A tyrosine on one of the target's strands lay between two loops of the binder, with a short stretch bearing an aspartate and an asparagine nearby and a helix completing the site. The target was a DUF3892 domain-containing protein from Lentilactobacillus, and the binder was a nanobody.

Target sequence: MIHQIVAIRLRTYSKGKQASPENIDLIKQASGKIELIQATAANIIRGDHYFYILGNGTYEITYDYDHDNALYIKTKNSLSRHDRLLDLPRI

Starting nanobody: QWQLVESGGGLVQAGGSLRLSCTASGFTDDGSLDGWYRQTAGNEREWVAFINIRGGTYYADSVKGRFTISRDNAKNTVYLQMNSLKPEDTAVYYCAAVDKVTKEPSWGQGTPVTVSS

Predicted starting complex, target first:
Amino acid sequence: MIHQIVAIRLRTYSKGKQASPENIDLIKQASGKIELIQATAANIIRGDHYFYILGNGTYEITYDYDHDNALYIKTKNSLSRHDRLLDLPRI
Amino acid sequence: QWQLVESGGGLVQAGGSLRLSCTASGFTDDGSLDGWYRQTAGNEREWVAFINIRGGTYYADSVKGRFTISRDNAKNTVYLQMNSLKPEDTAVYYCAAVDKVTKEPSWGQGTPVTVSS
């Protein structure tokens, strides 16, 4: 299955810290489905593809493990700490 | 690659309970055994539950409140306690291990669960 992400939600933080992809806890698909980031990562593990569109660019999503071995998502092949995924609208 | 063995499946009447187990052998520190999936005939595998290393648990909406995932790291085993079973829970249940370096999943052979009405 191929899914488009159109919006994200970040976990609550309060100190003006710069967001990172590890802070994303929900996504919204173009279908209107809202899903937990763990479900999104699990779907990628089973072979689904996720992408987003920003400007003229199409960006593929991958998963990774944070320092606590928790699953999160990020833009595939991003070389910078600023991930364009964070520029999506908020839920 | 990890060798994964699921067990605990069977035939149960609606409202009943089963406990599934998944034990990994050949484990290395590069892998993560942390999730359950299920599959019905003609459909793709569906995520069921996930557990992180700090013990945080996450569930698909269809099983939340009825299923509980847990892990015993000393036994390299992940469990799925399934309560209040429904005919819709009939599936083959798989655990997954992910190689954190390659990001490649490994699957067991599955354990069938049949819930009769």

Residues are numbered sequentially along each chain, not by an antibody scheme. However plausible they look, the structures and binding effects described here were all computed, not measured. Every change was made in the binder, and each design was built from and compared with the best one so far, called the reference.

## Design 1: Ser32 and Lys100

The variant with leucine in place of both Ser32 and Lys100, modelled with the target, was seemingly a far weaker binder. Both original residues had rested against target Tyr65, and the lysine had also hydrogen-bonded to target Asn69, which a leucine side chain cannot do. No reliable pose emerged to show what the leucines did instead.

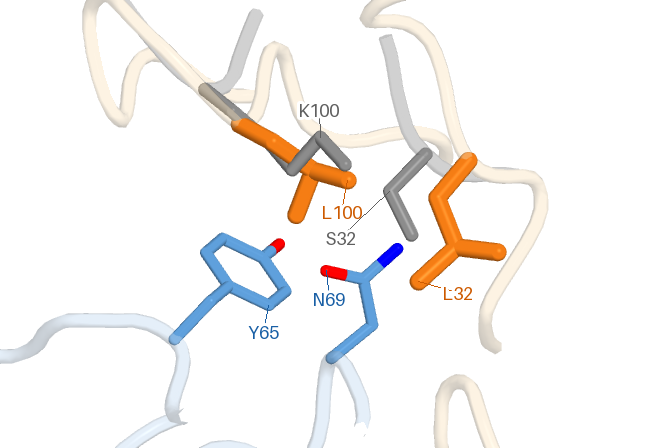
Leucine in place of Ser32 and Lys100, overlaid on the earlier pose near target Tyr65 and Asn69, with old side chains gray, new ones orange and target residues blue. Each close-up shows one of several predicted models, with close polar atoms joined by dashes; a bond that most other predictions lack is treated as absent in the text.

## Design 2: Arg54 and Tyr58

The predicted outcome for threonine in place of Arg54 and asparagine in place of Tyr58 was a loss. In the reference, these CDR2 residues made a salt bridge with target Asp68 and touched target Gln38, respectively. The variant could not be placed with confidence, and neither change could be singled out.

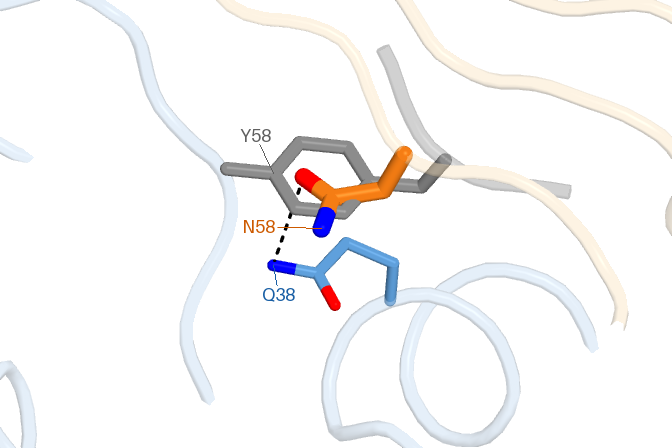
Asparagine in place of Tyr58, beside target Gln38.

## Design 3: Val98 and Lys103

With threonine in place of Val98 and glutamate in place of Lys103, the binder lost much of its predicted affinity. Val98 had nestled among target Ile45, Tyr63 and Tyr65, while Lys103 had paired with target Asp64. The new pose was uncertain, but a hydroxyl in a hydrophobic patch and an acid facing another acid could both be costly.

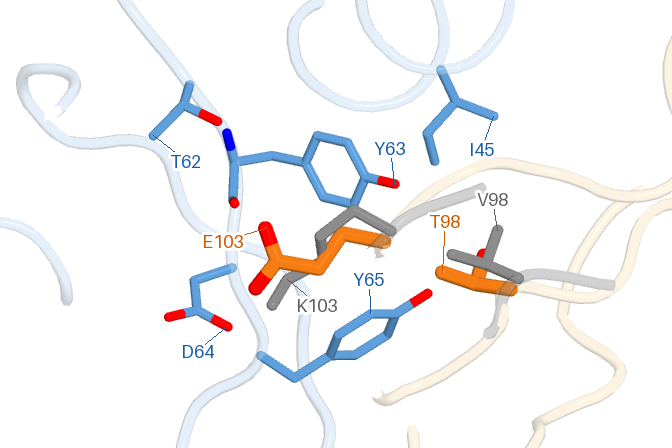
Threonine in place of Val98 and glutamate in place of Lys103, overlaid on the earlier pose near target Ile45, Tyr63, Asp64 and Tyr65.

## Design 4: Ile53 and Tyr58

Taken together, tyrosine in place of Ile53 and asparagine in place of Tyr58 appeared to disfavor modelled binding. Ile53 had lain against target Asp68 and Asn69, and Tyr58 against target Gln38. No dependable pose was found. Asn58 had now featured in two losses, though never alone.

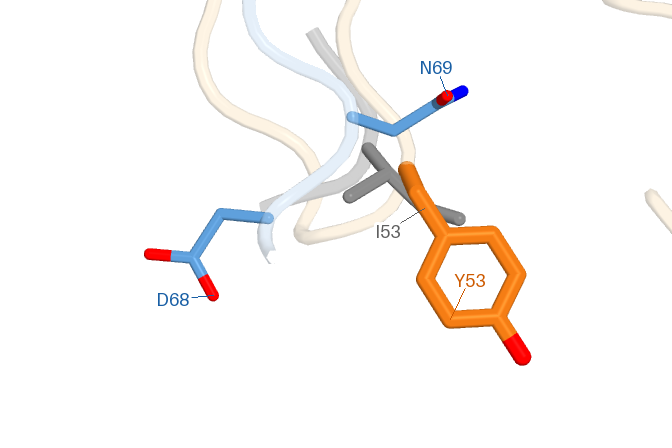
Tyrosine in place of Ile53, beside target Asp68 and Asn69.

## Design 5: Arg54 and Lys103

Once tyrosine stood in place of Arg54 and alanine in place of Lys103, the computed interaction was severely undermined. Neither newcomer could supply the positive charges that had paired with target Asp68 and Asp64. Removing both at once may have mattered, but the pose was too uncertain to tell.

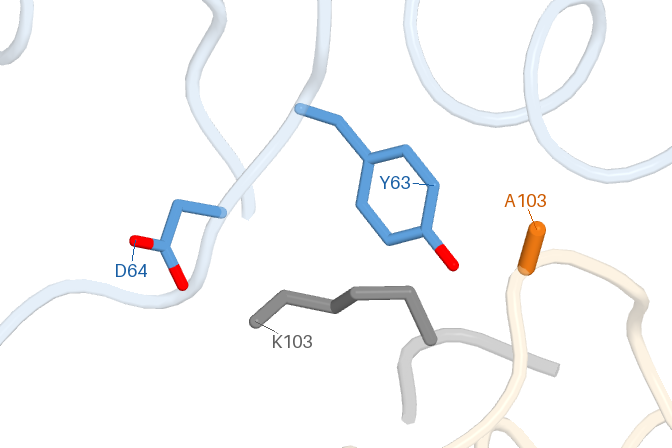
Alanine in place of Lys103, overlaid on the earlier pose near target Tyr63 and Asp64.

## Design 6: Tyr58

Once threonine was introduced in place of Tyr58, the nanobody became a tighter predicted binder. Threonine touched target Gln38 as tyrosine had, and elsewhere binder Glu44 came to rest against target Arg46. The compact, branched side chain may have let the binder settle better against the helix. This design became the reference.

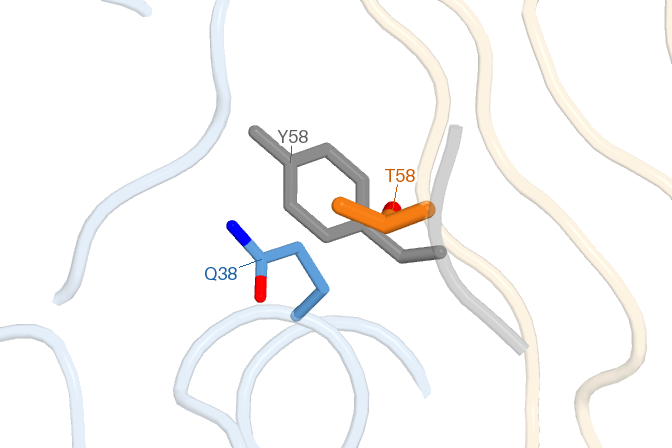
Threonine in place of Tyr58, beside target Gln38.

## Design 7: Asn52

Modelled in the complex, the variant with glutamine in place of Asn52 was seemingly a weaker binder. Either amide touched target Ala70, but binder Ser32 lost a hydrogen bond to target Asn69. Glutamine is longer by one methylene group, which perhaps disturbed the fit of the neighboring loops.

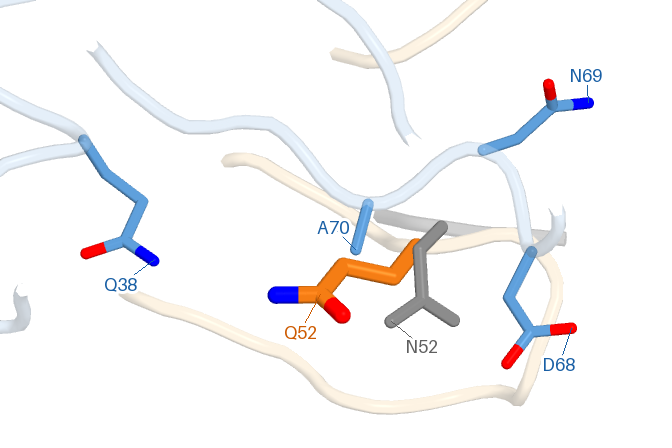
Glutamine in place of Asn52, with target Gln38, Asp68, Asn69 and Ala70.

## Design 8: Ile53 and Arg54

Against the reference, the computed outcome for proline in place of Ile53 and asparagine in place of Arg54 was a gain. Proline met target Tyr65 and Asn69, where isoleucine had met Asp68 and Asn69. Asn54 traded the salt bridge with target Asp68 for a hydrogen bond to its backbone.

Binder Leu33 now reached target Tyr65 and Leu71, and binder Phe50 reached target Ile45, while binder Ser32 and Asp34 gave up contacts. The added hydrophobic packing plausibly outweighed the lost polar bonds. Both changes were carried forward.

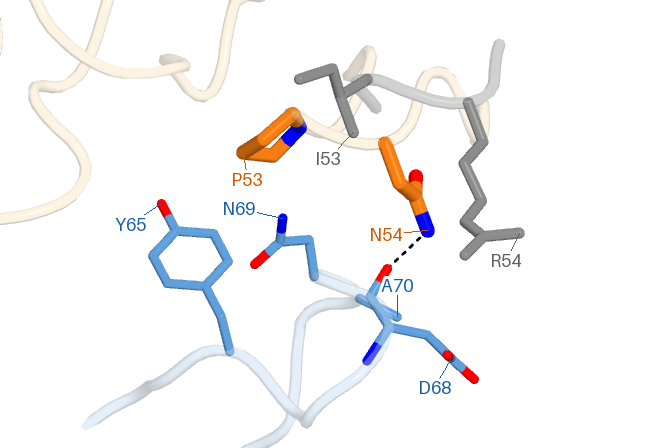
Proline in place of Ile53 and asparagine in place of Arg54, near target Tyr65, Asp68 and Asn69, with the old binder overlaid on the new pose.

## Design 9: Phe50 and Asn54

The variant with tyrosine in place of Phe50 and glutamine in place of Asn54 lost a great deal of predicted affinity. Tyr50 hydrogen-bonded to the backbone of target Leu71 but left target Ala42 and Ile45. Gln54 kept the bond to target Asp68 but no longer touched Asn69, and binder Leu33 lost its packing. An extra hydrogen bond was apparently poor compensation.

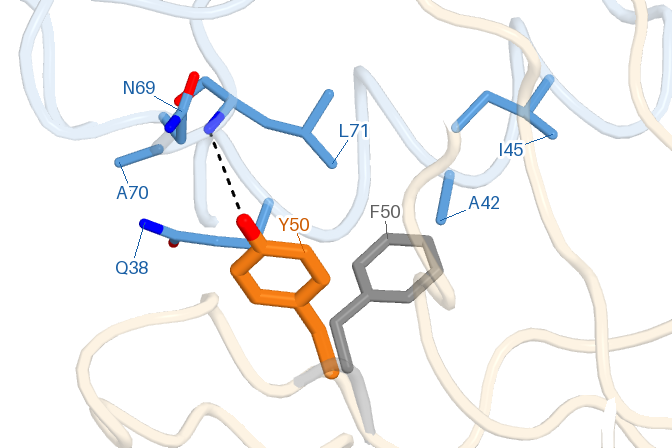
Tyrosine in place of Phe50, among target Gln38, Ala42, Ile45 and Leu71.

## Design 10: Asn54 and Pro105

As a pair, serine in place of Asn54 and alanine in place of Pro105 appeared to favor computed binding. Position 54 switched its hydrogen bond from the backbone of target Asp68 to target Asn69, whose backbone also gained a bond from binder Asn52. Ala105 only grazed target Ile45, where proline had packed. The bonds around Asn69 offered a likely explanation, although neither change was tested alone. Both entered the reference.

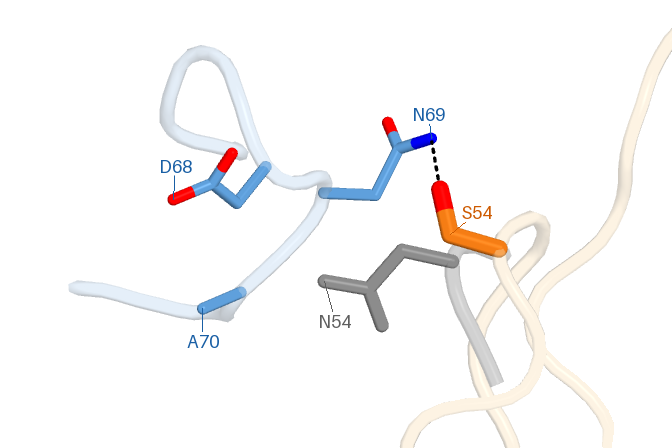
Serine in place of Asn54, beside target Asp68, Asn69 and Ala70.

## Design 11: Phe50 and Val98

With tyrosine in place of Phe50 and lysine in place of Val98, the modelled interaction was badly undermined. Both original residues had touched target Ile45, and Phe50 had also covered target Ala42 and Leu71. No trustworthy pose resulted, but this nonpolar surface probably had little to offer a hydroxyl or a charge.

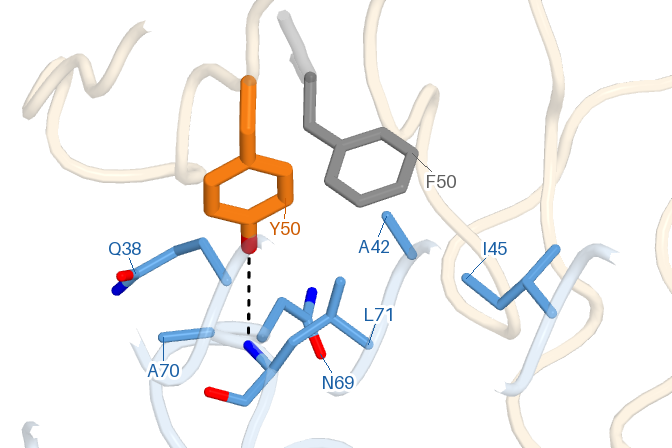
Tyrosine in place of Phe50, near target Ala42, Ile45 and Leu71.

## Design 12: Phe50 and Lys100

Once leucine was put in place of Phe50 and glutamine in place of Lys100, the nanobody became a far weaker predicted binder. Its position on the target was unresolved. Leucine may have been too small to span target Ala42, Ile45 and Leu71, and glutamine may not have reproduced the lysine's contacts with target Tyr65 and Asn69.

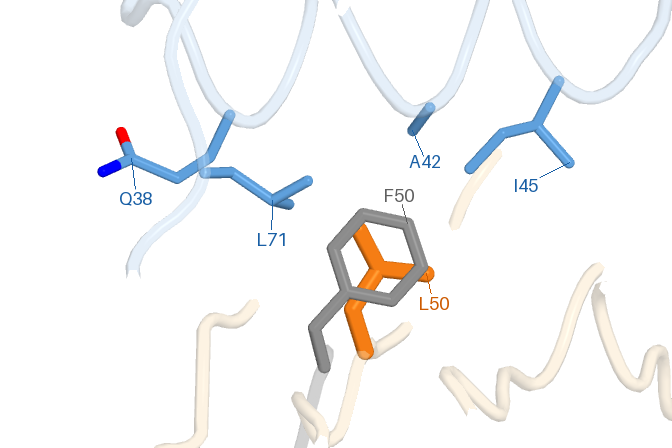
Leucine in place of Phe50, among target Gln38, Ala42, Ile45 and Leu71.

## Design 13: Ser54 and Thr58

The modelled variant with asparagine in place of Ser54 and tyrosine in place of Thr58 was seemingly a much weaker binder. Asn54 bonded to the backbone of target Asp68 again, and binder positions 52 and 54 both lost their hydrogen bonds to target Asn69. Tyr58 still touched target Gln38. Salt bridges appeared with target Arg46 and Asp64, yet evidently did not offset the return of these two earlier residues.

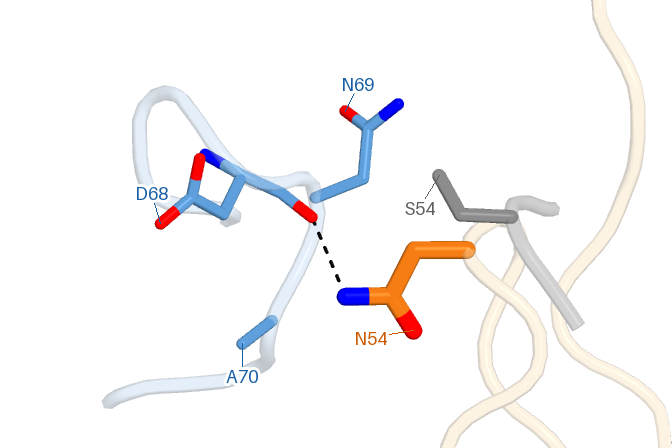
Asparagine in place of Ser54, beside target Asp68, Asn69 and Ala70.

## Design 14: Pro53 and Val101

The predicted result of serine in place of Pro53 and isoleucine in place of Val101 was a large loss. Serine exchanged proline's contact with target Asn69 for hydrogen bonds to target Asp68, while position 101 made no steady contact in either form. Binder Leu33 left target Tyr65 and Leu71, and binder Phe50 left target Ile45, suggesting that proline's rigidity had supported this packing.

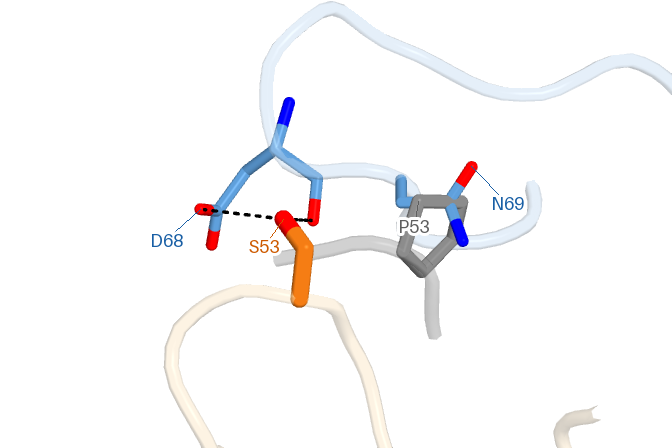
Serine in place of Pro53, near target Asp68 and Asn69, with the old binder overlaid on the new pose.

## Design 15: Pro53 and Ser54

With arginine in place of Pro53 and glycine in place of Ser54, the binder's computed affinity fell sharply. Arginine bonded to the target backbone at His67 and Asp68, but glycine lost serine's bond to target Asn69 and scarcely reached Asp68. Binder Leu33 and Phe50 shed the same hydrophobic contacts as in the previous design, perhaps because the loop had become more flexible.

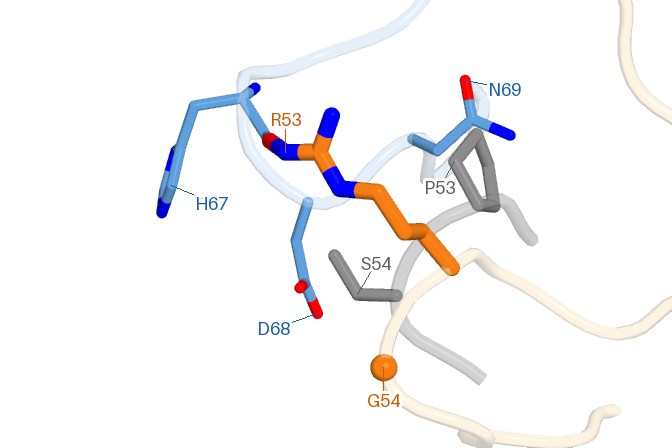
Arginine in place of Pro53 and glycine in place of Ser54, near target His67, Asp68 and Asn69, with the old binder overlaid on the new pose.

## Design 16: Phe50 and Lys100

Together, serine in place of Phe50 and glutamate in place of Lys100 appeared to strongly disfavor predicted binding. Serine removed the ring that had covered target Ala42, Ile45 and Leu71, and glutamate reversed the charge beside target Tyr65 and Asn69. Either could have been responsible, and no convincing pose was obtained.

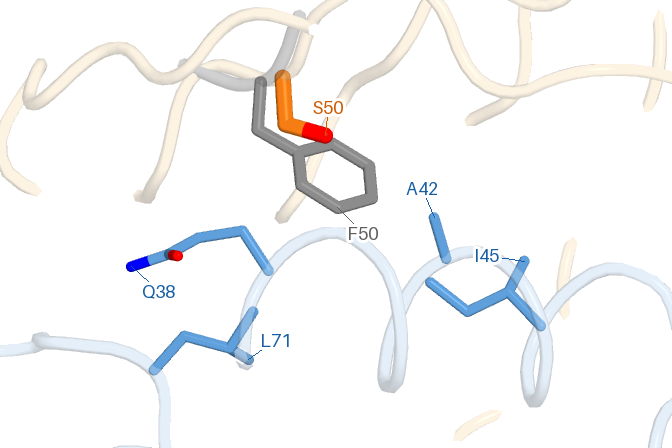
Serine in place of Phe50, among target Gln38, Ala42, Ile45 and Leu71.

## Design 17: Gly31 and Pro53

Once leucine stood in place of Gly31 and threonine in place of Pro53, the computed interaction was greatly weakened. Gly31 had made no lasting target contact, whereas Pro53 had leaned on target Asn69. Both glycine and proline influence loop shape, but without a reliable pose the contacts could not explain the loss.

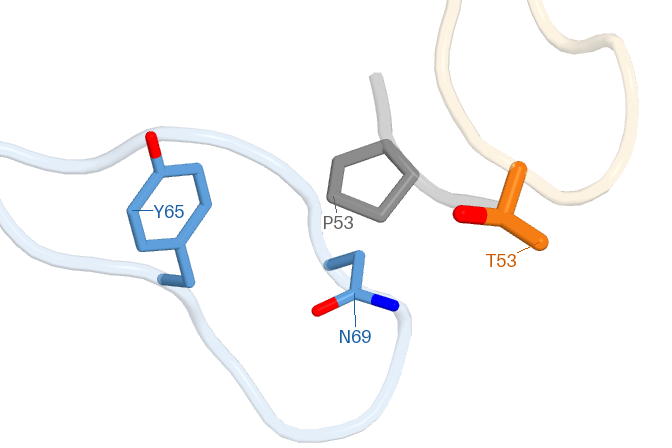
Threonine in place of Pro53, overlaid on the earlier pose near target Tyr65 and Asn69.

## What the predictions favored

The best of the series was design 10, predicted to bind far better than the start. It carried proline in place of Ile53, serine in place of Arg54, threonine in place of Tyr58 and alanine in place of Pro105.

Final sequence: QWQLVESGGGLVQAGGSLRLSCTASGFTDDGSLDGWYRQTAGNEREWVAFINPSGGTTYADSVKGRFTISRDNAKNTVYLQMNSLKPEDTAVYYCAAVDKVTKEASWGQGTPVTVSS

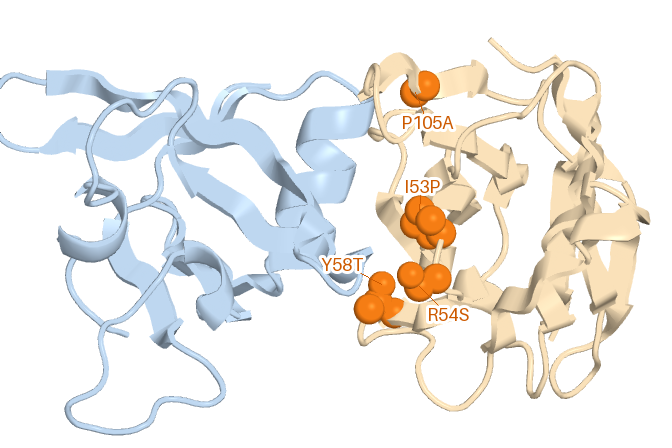
The whole final complex, with the target pale blue, the binder pale orange and side chains that differ from the start shown as orange spheres.

The predictions favored a hydrophobic center, with binder Phe50 on target Ala42, Ile45 and Leu71, Val98 on target Ile45, and Leu33 on target Tyr65 and Leu71. The binder's framework held the helix through Tyr37, Glu44, Arg45, Trp47 and Trp107. In CDR3, Lys100 engaged target Tyr65 and Asn69, and Lys103 engaged target Tyr63. Every design that replaced Phe50, Val98 or either lysine fared far worse, although each carried a second change.

In CDR2, the favored arrangement was a rigid Pro53 between the short polar side chains of Asn52 and Ser54, all directed at target Asn69. Compact Thr58, against target Gln38, was the only gain traced to a single change.

The predictions argued against polar or smaller side chains in the hydrophobic center, a longer amide at binder position 52, and giving up Pro53. Added hydrogen bonds and salt bridges did not rescue designs that lost the hydrophobic packing or the CDR2 bonds to target Asn69.